Designing a minibinder against a TNase-like protein

The target is a TNase-like domain-containing protein from a Gemmatimonadaceae bacterium, and the sequence used may be just one domain of it. The binding site spans strands with mixed charged and nonpolar side chains, a loop and a neighbouring helix.

Target sequence: MPYAKFPPPEWYWRFPVREYVRALDGDTFRVLIDQGDSDYSMVTVRLEGIDCYELGDPNGKGIEAAAFADYRMLAARSITIETTDARERYTFGRYRGLVFCDGKNLADLLRAAGYEKPGDSA

The starting binder, a helical protein of 88 residues: MKKEEEKIVEEFIDLTDISLKKALKILKSIENPTDPQIFAGEYLIFRYEKRLAKYEISEKNREKYEKLEKLASEIREEIDKILERRKQ

Computed backbone of the complex, before any changes:
Amino acid sequence: MPYAKFPPPEWYWRFPVREYVRALDGDTFRVLIDQGDSDYSMVTVRLEGIDCYELGDPNGKGIEAAAFADYRMLAARSITIETTDARERYTFGRYRGLVFCDGKNLADLLRAAGYEKPGDSA
Amino acid sequence: MKKEEEKIVEEFIDLTDISLKKALKILKSIENPTDPQIFAGEYLIFRYEKRLAKYEISEKNREKYEKLEKLASEIREEIDKILERRKQ
């Protein structure tokens, strides 16, 4: 049986988070991921599809977003990361991907809470 | 202490230092911070204290801990100033 038929045309990786360290800001996190076979990596994950207020936002929206995201990650019983491009790891030193807290997409939670910068909707 | 836990503690300390410095700068720059912004500052201090109570602090990290405690105190003082202004 040829293997070319069973992965989708684009590759993706899904990693359980073994340990959550903390948010760097509302859309960037430091985590220890389980890569299987007792192989763990400490990585930075940037949320795909959202751009939150930066931590230094002069109106304080960044510290609000960081606290919100950190609390959701800390409170989660299960965190998984989905990424479609492992090459981001070499080019930028971090993953880009989706983060799910108890099955809920964290980017959706941040957007609903009002922490997406308005310029990205244009 | 396990190597994995020590690395996690070191990463947490370094990232917390960055976060607390930026939070302090923002709280000092906003004349009338909102309740969510004040709570965010308090949360960041609480999060640092809660996390570090979970792990044994190694001697090599002692100086970094003292730096973080100083930053946390500065943020707490800034929040106290904000709350005092509100009583006026």

Every structure and effect described here comes from prediction, and no binding was measured. Each trial mutates the binder and is compared with the baseline, the best design so far.

1. Leu27, in the binder's first helix, rests against the target's Ile63. What happens with alanine in its place? Predicted affinity falls sharply, and the model cannot place the binder with confidence. Alanine probably leaves too little nonpolar surface to cover Ile63.

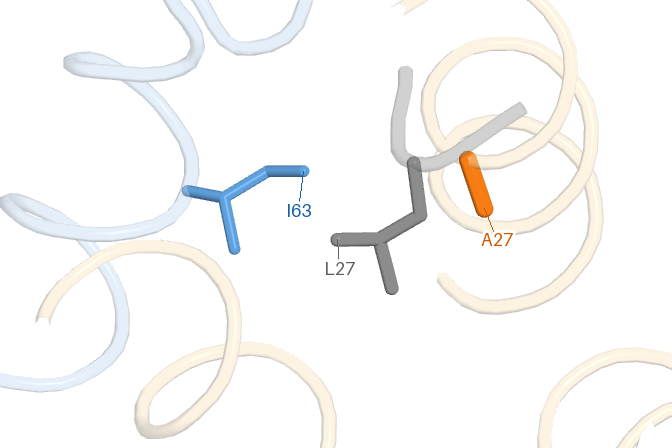
Alanine in place of Leu27 near the target's Ile63, with the old side chain gray, the new one orange and the target blue. Dashes in these pictures mark polar contacts in a single prediction; a bond that most other predictions lack is treated as absent in the text.

2. Glu4, in the first helix, touches the target's Leu32, and Ala40, in the second, touches its Ile63. How does the binder fare with arginine in place of Glu4 and valine in place of Ala40? The pair is predicted to impair binding severely, and no reliable pose emerges. Either the charge reversal or the added bulk could be responsible.

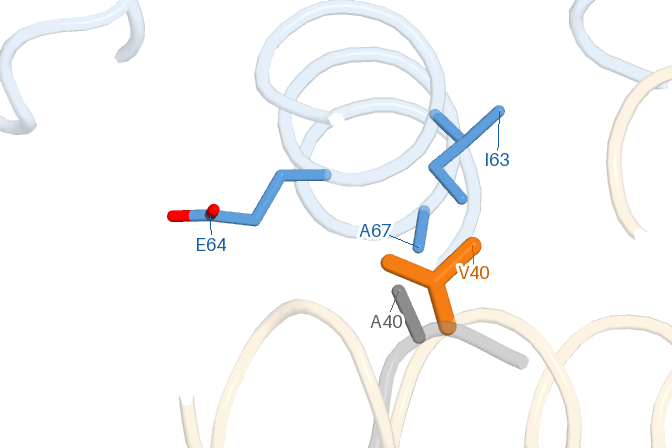
Valine in place of Ala40, with the target's Ile63, Glu64 and Ala67.

3. Lys22 of the first helix lies against Leu55 in the target's loop. What does isoleucine do in its place? The modelled interface improves, and Ile22 joins the baseline. It keeps the Leu55 contact, although the binder's Tyr55 loses a hydrogen bond to the target's Glu19. A fully nonpolar side chain likely suits a leucine neighbour better than a charged one.

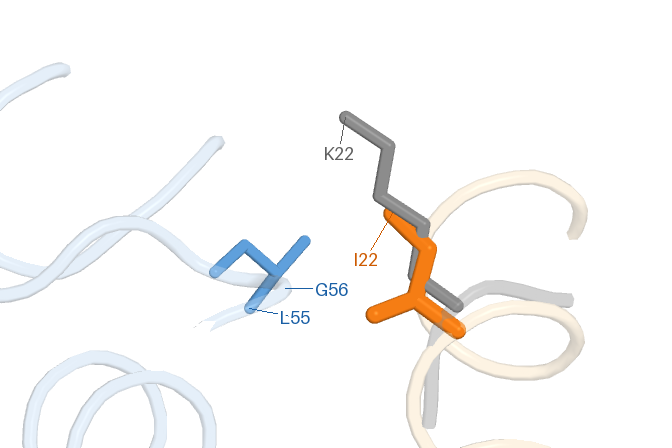
Isoleucine in place of Lys22, with the target's Leu55 and Gly56.

4. Phe12, in the first helix, covers the target's Val21 and Arg22, while Pro36, in the second, meets its Glu64. What follows from tyrosine in place of Phe12 and glycine in place of Pro36? Predicted affinity rises, and both are kept. Tyr12 retains the ring's contacts, Gly36 only grazes Glu64, and the binder's Leu27 leaves the target's Ile63. The helices may settle differently, but neither mutation can be credited alone.

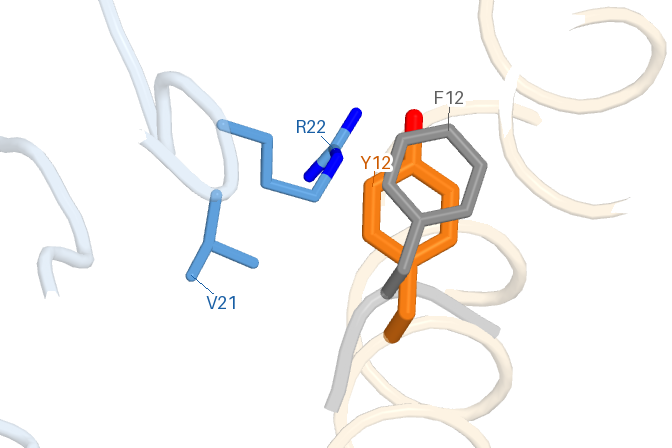
Tyrosine in place of Phe12, with the target's Val21 and Arg22.

5. Leu15, in the first helix, packs against the target's Arg22, Leu24 and Arg30, and its backbone hydrogen-bonds to Arg22. How does aspartate do in its place? It is predicted to be strongly deleterious. Asp15 forms a salt bridge with Arg22 but loses Leu24 and Arg30. The ion pair apparently cannot repay the cost of putting a charge beside a leucine.

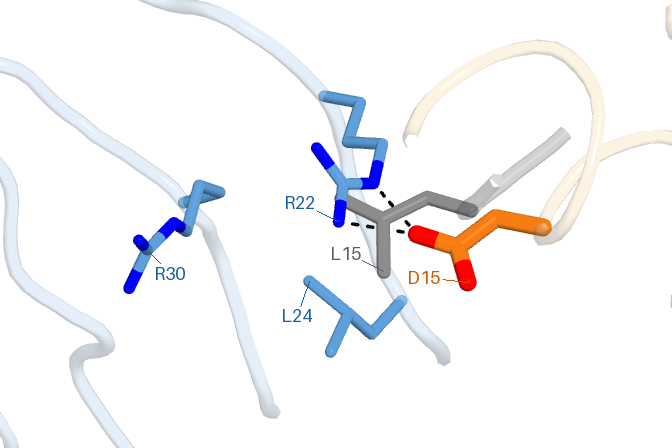
Aspartate in place of Leu15, with the target's Arg22, Leu24 and Arg30.

6. Ile8 of the first helix now touches the target's Met42, and Ala40 still sits on its Ile63. What comes of leucine in place of Ile8 and threonine in place of Ala40? The modelled interface deteriorates. The binder shifts, with Thr40 meeting the target's Ile63 and Glu64 and the Leu8 backbone bonding to its Arg22. The binder's Glu11, Tyr12 and Leu15 each lose packing on the strands, which may explain the decline, though either mutation could have caused the shift.

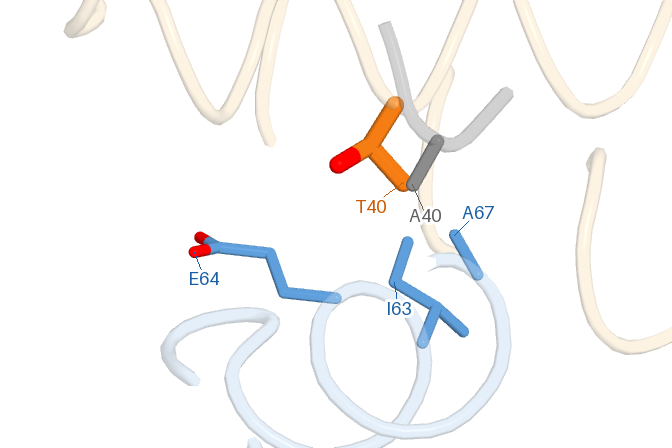
Threonine in place of Ala40, with the target's Ile63, Glu64 and Ala67.

7. Arg51, in the second helix, forms a salt bridge with the target's Glu19 and bonds to the backbone of its Tyr20. What if isoleucine takes the place of both Arg51 and Ala40, the neighbour of the target's Ile63? Predicted affinity drops steeply, leaving no dependable pose. Isoleucine cannot make arginine's polar bonds and may crowd position 40, but these effects cannot be separated.

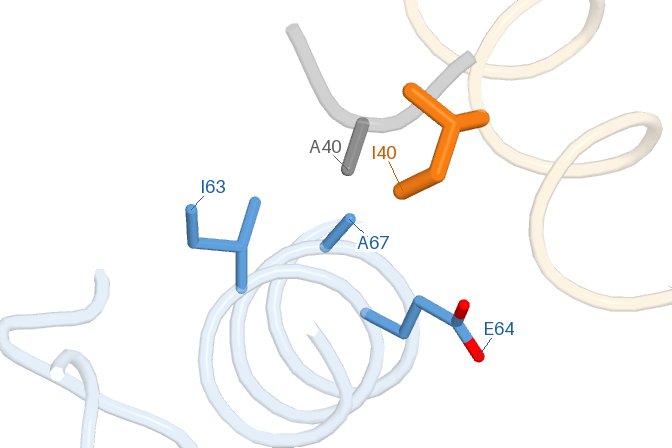
Isoleucine in place of Ala40, with the target's Ile63, Glu64 and Ala67.

8. Ala53, in the second helix, has no lasting contact with the target. Does glycine in its place matter? It is predicted to impair binding greatly. Gly53 makes no steady contact either, so contacts offer no explanation. Glycine's flexibility may weaken the helix here.

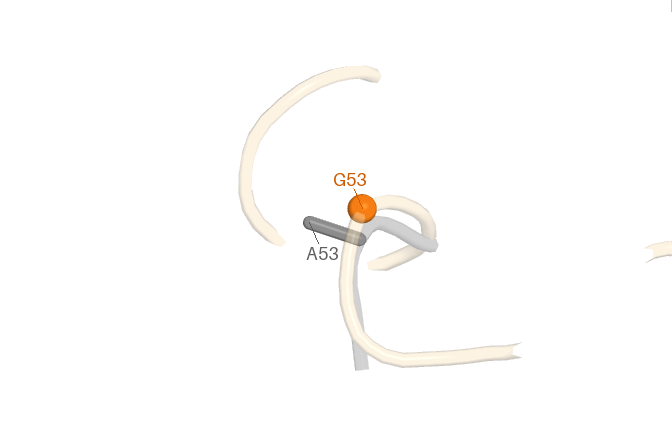
Glycine in place of Ala53, with no target residue near enough to draw.

9. Tyr12 lies over the target's Val21 and Arg22, and Ala40 against its Ile63. What is the effect of lysine in place of Tyr12 and isoleucine in place of Ala40? The modelled interface deteriorates badly, and the binder's position becomes uncertain. Lysine brings a like charge toward Arg22, and isoleucine may again be too bulky.

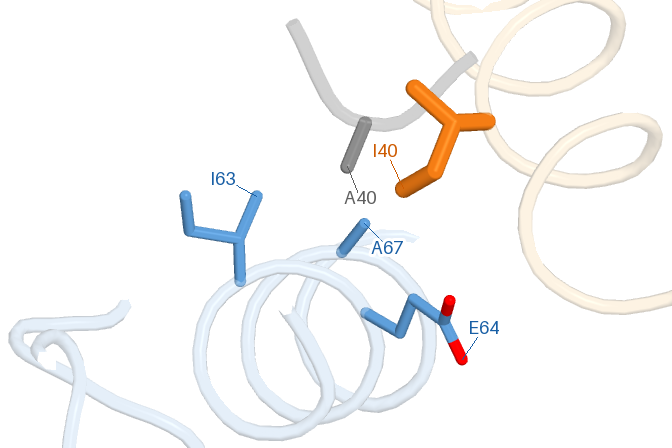
Isoleucine in place of Ala40, beside the target's Ile63, Glu64 and Ala67.

10. Gln37, in the second helix, touches the target's Gly60 and Glu64 and hydrogen-bonds to Glu64 and the Asn59 backbone. How does leucine fare in its place? It is predicted to be beneficial and enters the baseline. Leu37 packs against the target's Gly60, Ile63 and Glu64, and the binder's Ile22 and Ala23 now reach Ile63 too, while its Ile26 moves to Gly60. This nonpolar cluster seems to be worth more than the lost hydrogen bonds.

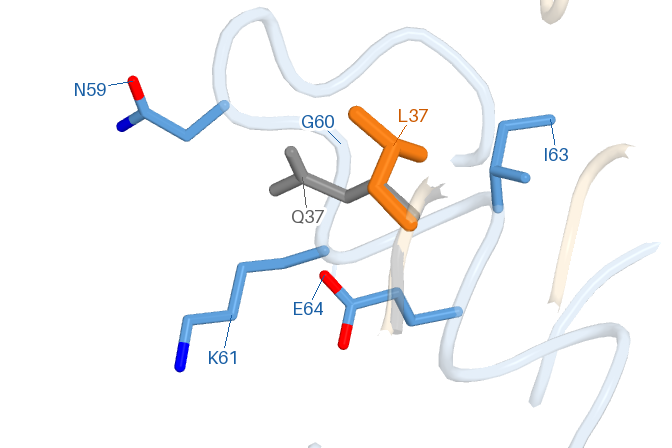
Leucine in place of Gln37, with the target's Asn59, Gly60, Ile63 and Glu64.

11. Neither Gly41, in the second helix, nor Asp80, in the third, steadily touches the target. What about alanine in place of Gly41 and glutamate in place of Asp80? The pair is predicted to be neutral and is not kept. Both new residues stay out of steady contact, which probably explains the lack of effect.

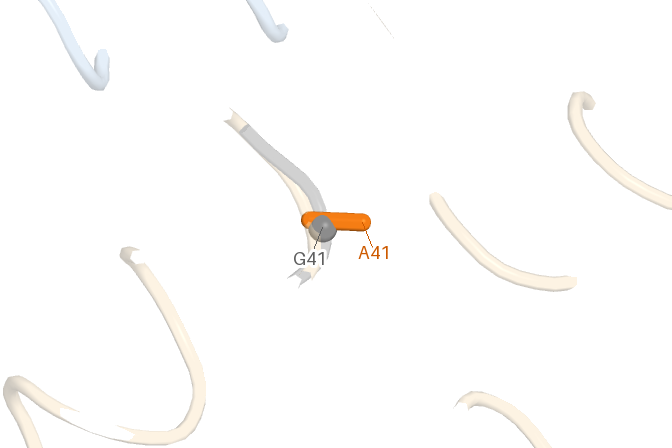
Alanine in place of Gly41, with no target residue close enough to show.

12. Glu11, in the first helix, packs against the target's Arg30 and forms a salt bridge with it. What does glutamine do in its place? Predicted affinity falls a long way. Gln11 holds no steady contact, and the binder's Lys54 also loses its salt bridge to the target's Glu19. Since glutamine has nearly the same shape, the negative charge is probably what counts.

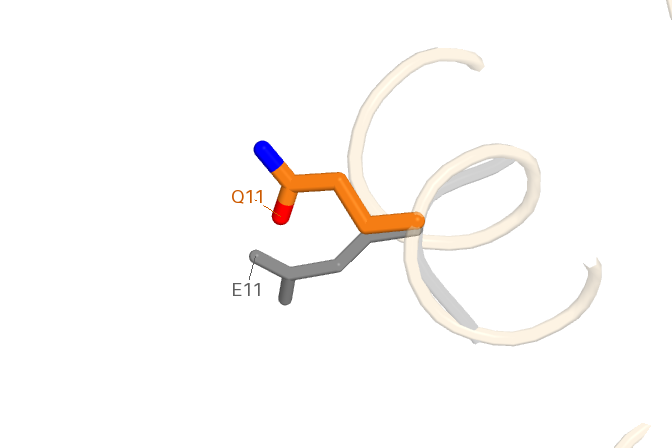
Glutamine in place of Glu11, with the old binder laid onto the new pose and no target residue in range.

13. What happens with alanine in place of Gly41 alone, where the glycine has no steady partner on the target? Predicted affinity hardly moves, and the baseline stands. Ala41 also stays clear of the target. The binder's Thr34 and Lys54 lose polar bonds, at little apparent cost.

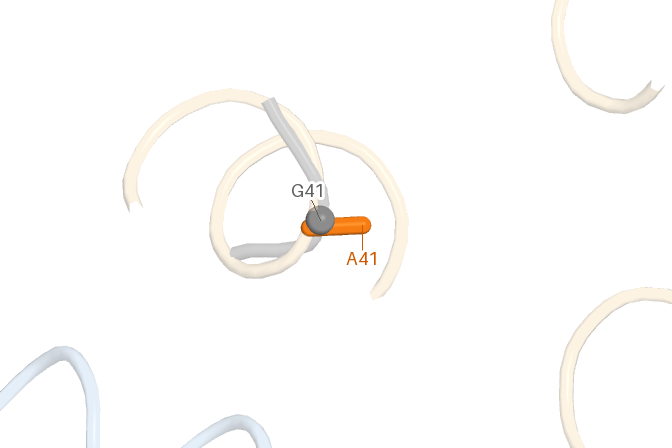
Alanine in place of Gly41, with no target residue nearby to draw.

14. Leu15 now rests on the target's Arg22 and Leu24. What does alanine in its place bring? The modelled interface is about as good as before, and Leu15 stays. Ala15 touches only Arg22, to which the binder's Thr16 gains a hydrogen bond. That bond may offset the lost packing, and large size seems unnecessary here.

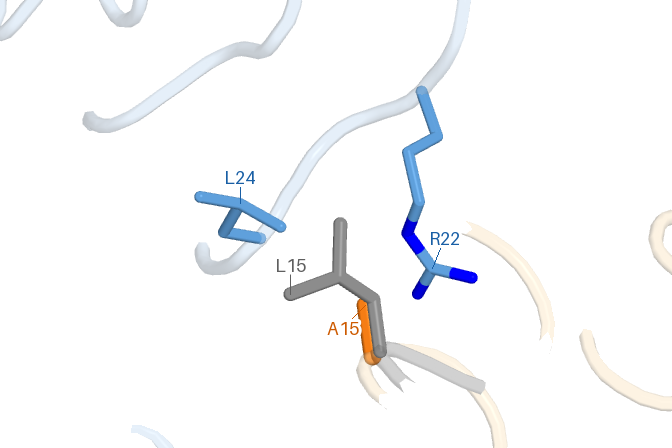
Alanine in place of Leu15, with the target's Arg22 and Leu24.

15. Glu11 pairs with the target's Arg30. Tyr43, in the second helix, packs on the target's Ala67, Asp70 and Tyr71, hydrogen-bonding to Asp70 and the Tyr71 backbone. How do leucine in place of Glu11 and phenylalanine in place of Tyr43 perform? They are predicted to be highly deleterious, with no trustworthy pose. Losing the charge at position 11 could be enough, so the value of the tyrosine hydroxyl remains unknown.

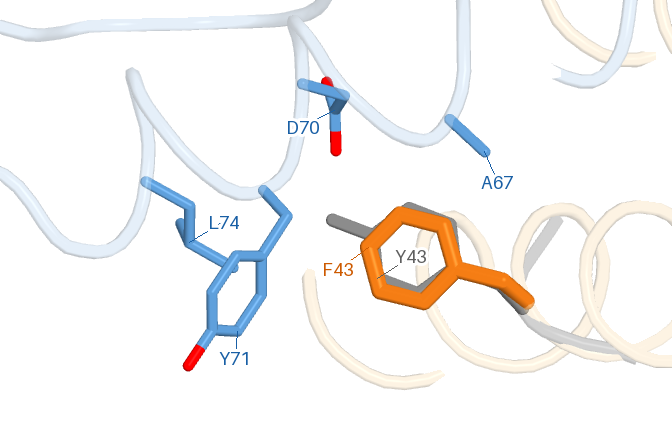
Phenylalanine in place of Tyr43, laid onto the earlier design's pose, with the target's Ala67, Asp70, Tyr71 and Leu74.

16. Glu11 engages the target's Arg30, and Tyr12 its Val21 and Arg22. What results from leucine in place of Glu11 and glutamate in place of Tyr12? The modelled interface deteriorates greatly. Leu11 meets Val21 instead of Arg30, Glu12 only brushes the strand, and the binder's Arg47 comes close to the like-charged Arg22. An acid moved one position along apparently cannot replace the salt bridge and ring together.

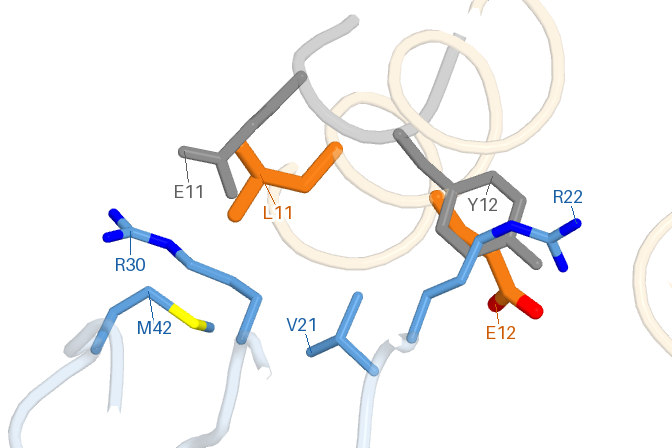
Leucine in place of Glu11 and glutamate in place of Tyr12, with the target's Val21, Arg22, Arg30 and Met42.

17. Leu15 contacts the target's Arg22 and Leu24, while Arg51 pairs with its Glu19 and leans on its Val21. What about aspartate in place of Leu15 and asparagine in place of Arg51? The combination is predicted to impair binding heavily. Asp15 again bridges to Arg22 without Leu24, and the shorter Asn51 loses Glu19. Aspartate alone did comparable harm in trial 5, so asparagine's share is unclear.

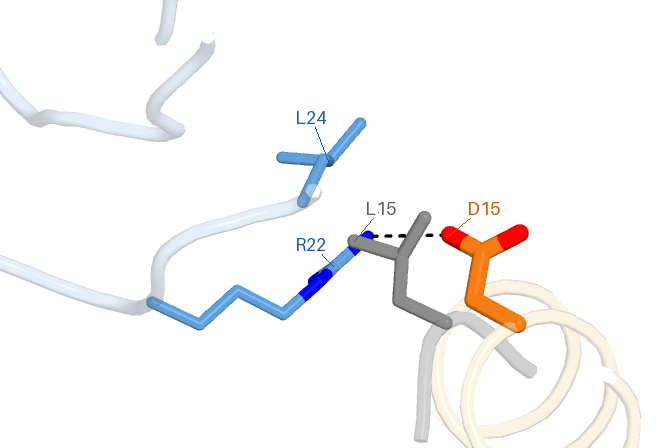
Aspartate in place of Leu15, with the target's Arg22 and Leu24.

18. How does threonine do in place of Leu15, against the target's Arg22 and Leu24? Predicted affinity falls markedly. Thr15 keeps both contacts and hydrogen-bonds to Arg22, so its contacts alone do not explain the loss. Given that alanine is tolerated and aspartate is not, the position may disfavor polar groups or residues that form helices poorly.

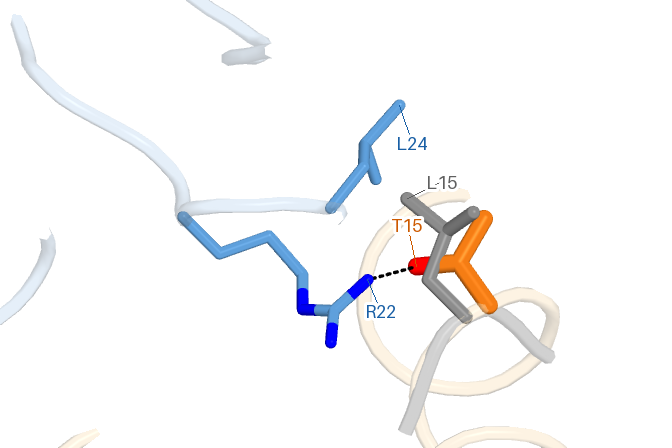
Threonine in place of Leu15, with the target's Arg22 and Leu24.

The best design is the baseline from trial 10, carrying Tyr12, Ile22, Gly36 and Leu37. It is predicted to bind far better than the starting binder, and its interface is modelled with confidence.

Its sequence: MKKEEEKIVEEYIDLTDISLKIALKILKSIENPTDGLIFAGEYLIFRYEKRLAKYEISEKNREKYEKLEKLASEIREEIDKILERRKQ

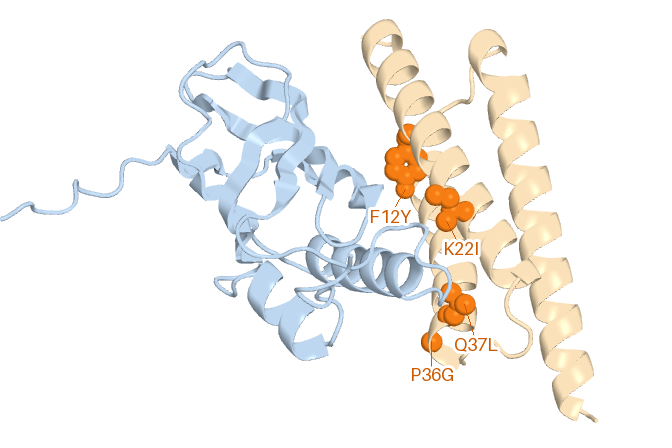
The whole final complex, with the target pale blue, the binder pale orange and side chains that differ from the start as orange spheres.

Against this target, the predictions favor a nonpolar cluster around its Ile63 and adjoining loop, built from the binder's Ile22, Ala23, Ile26, Leu37, Ala40 and Leu44. On the strands, they favor a negative charge at binder position 11 facing the target's Arg30, an aromatic ring at 12, and leucine or alanine at 15. The binder's Tyr43 and Arg47 bond to the target's Asp70, and its Arg51 and Lys54 to the target's Glu19, though none is tested alone.

The predictions argue against removing the charge at 11, placing aspartate or threonine at 15, putting glycine at 53 and, at least in the starting design, trimming Leu27 to alanine. Larger residues at 40 also look risky, although each is tried only alongside another mutation.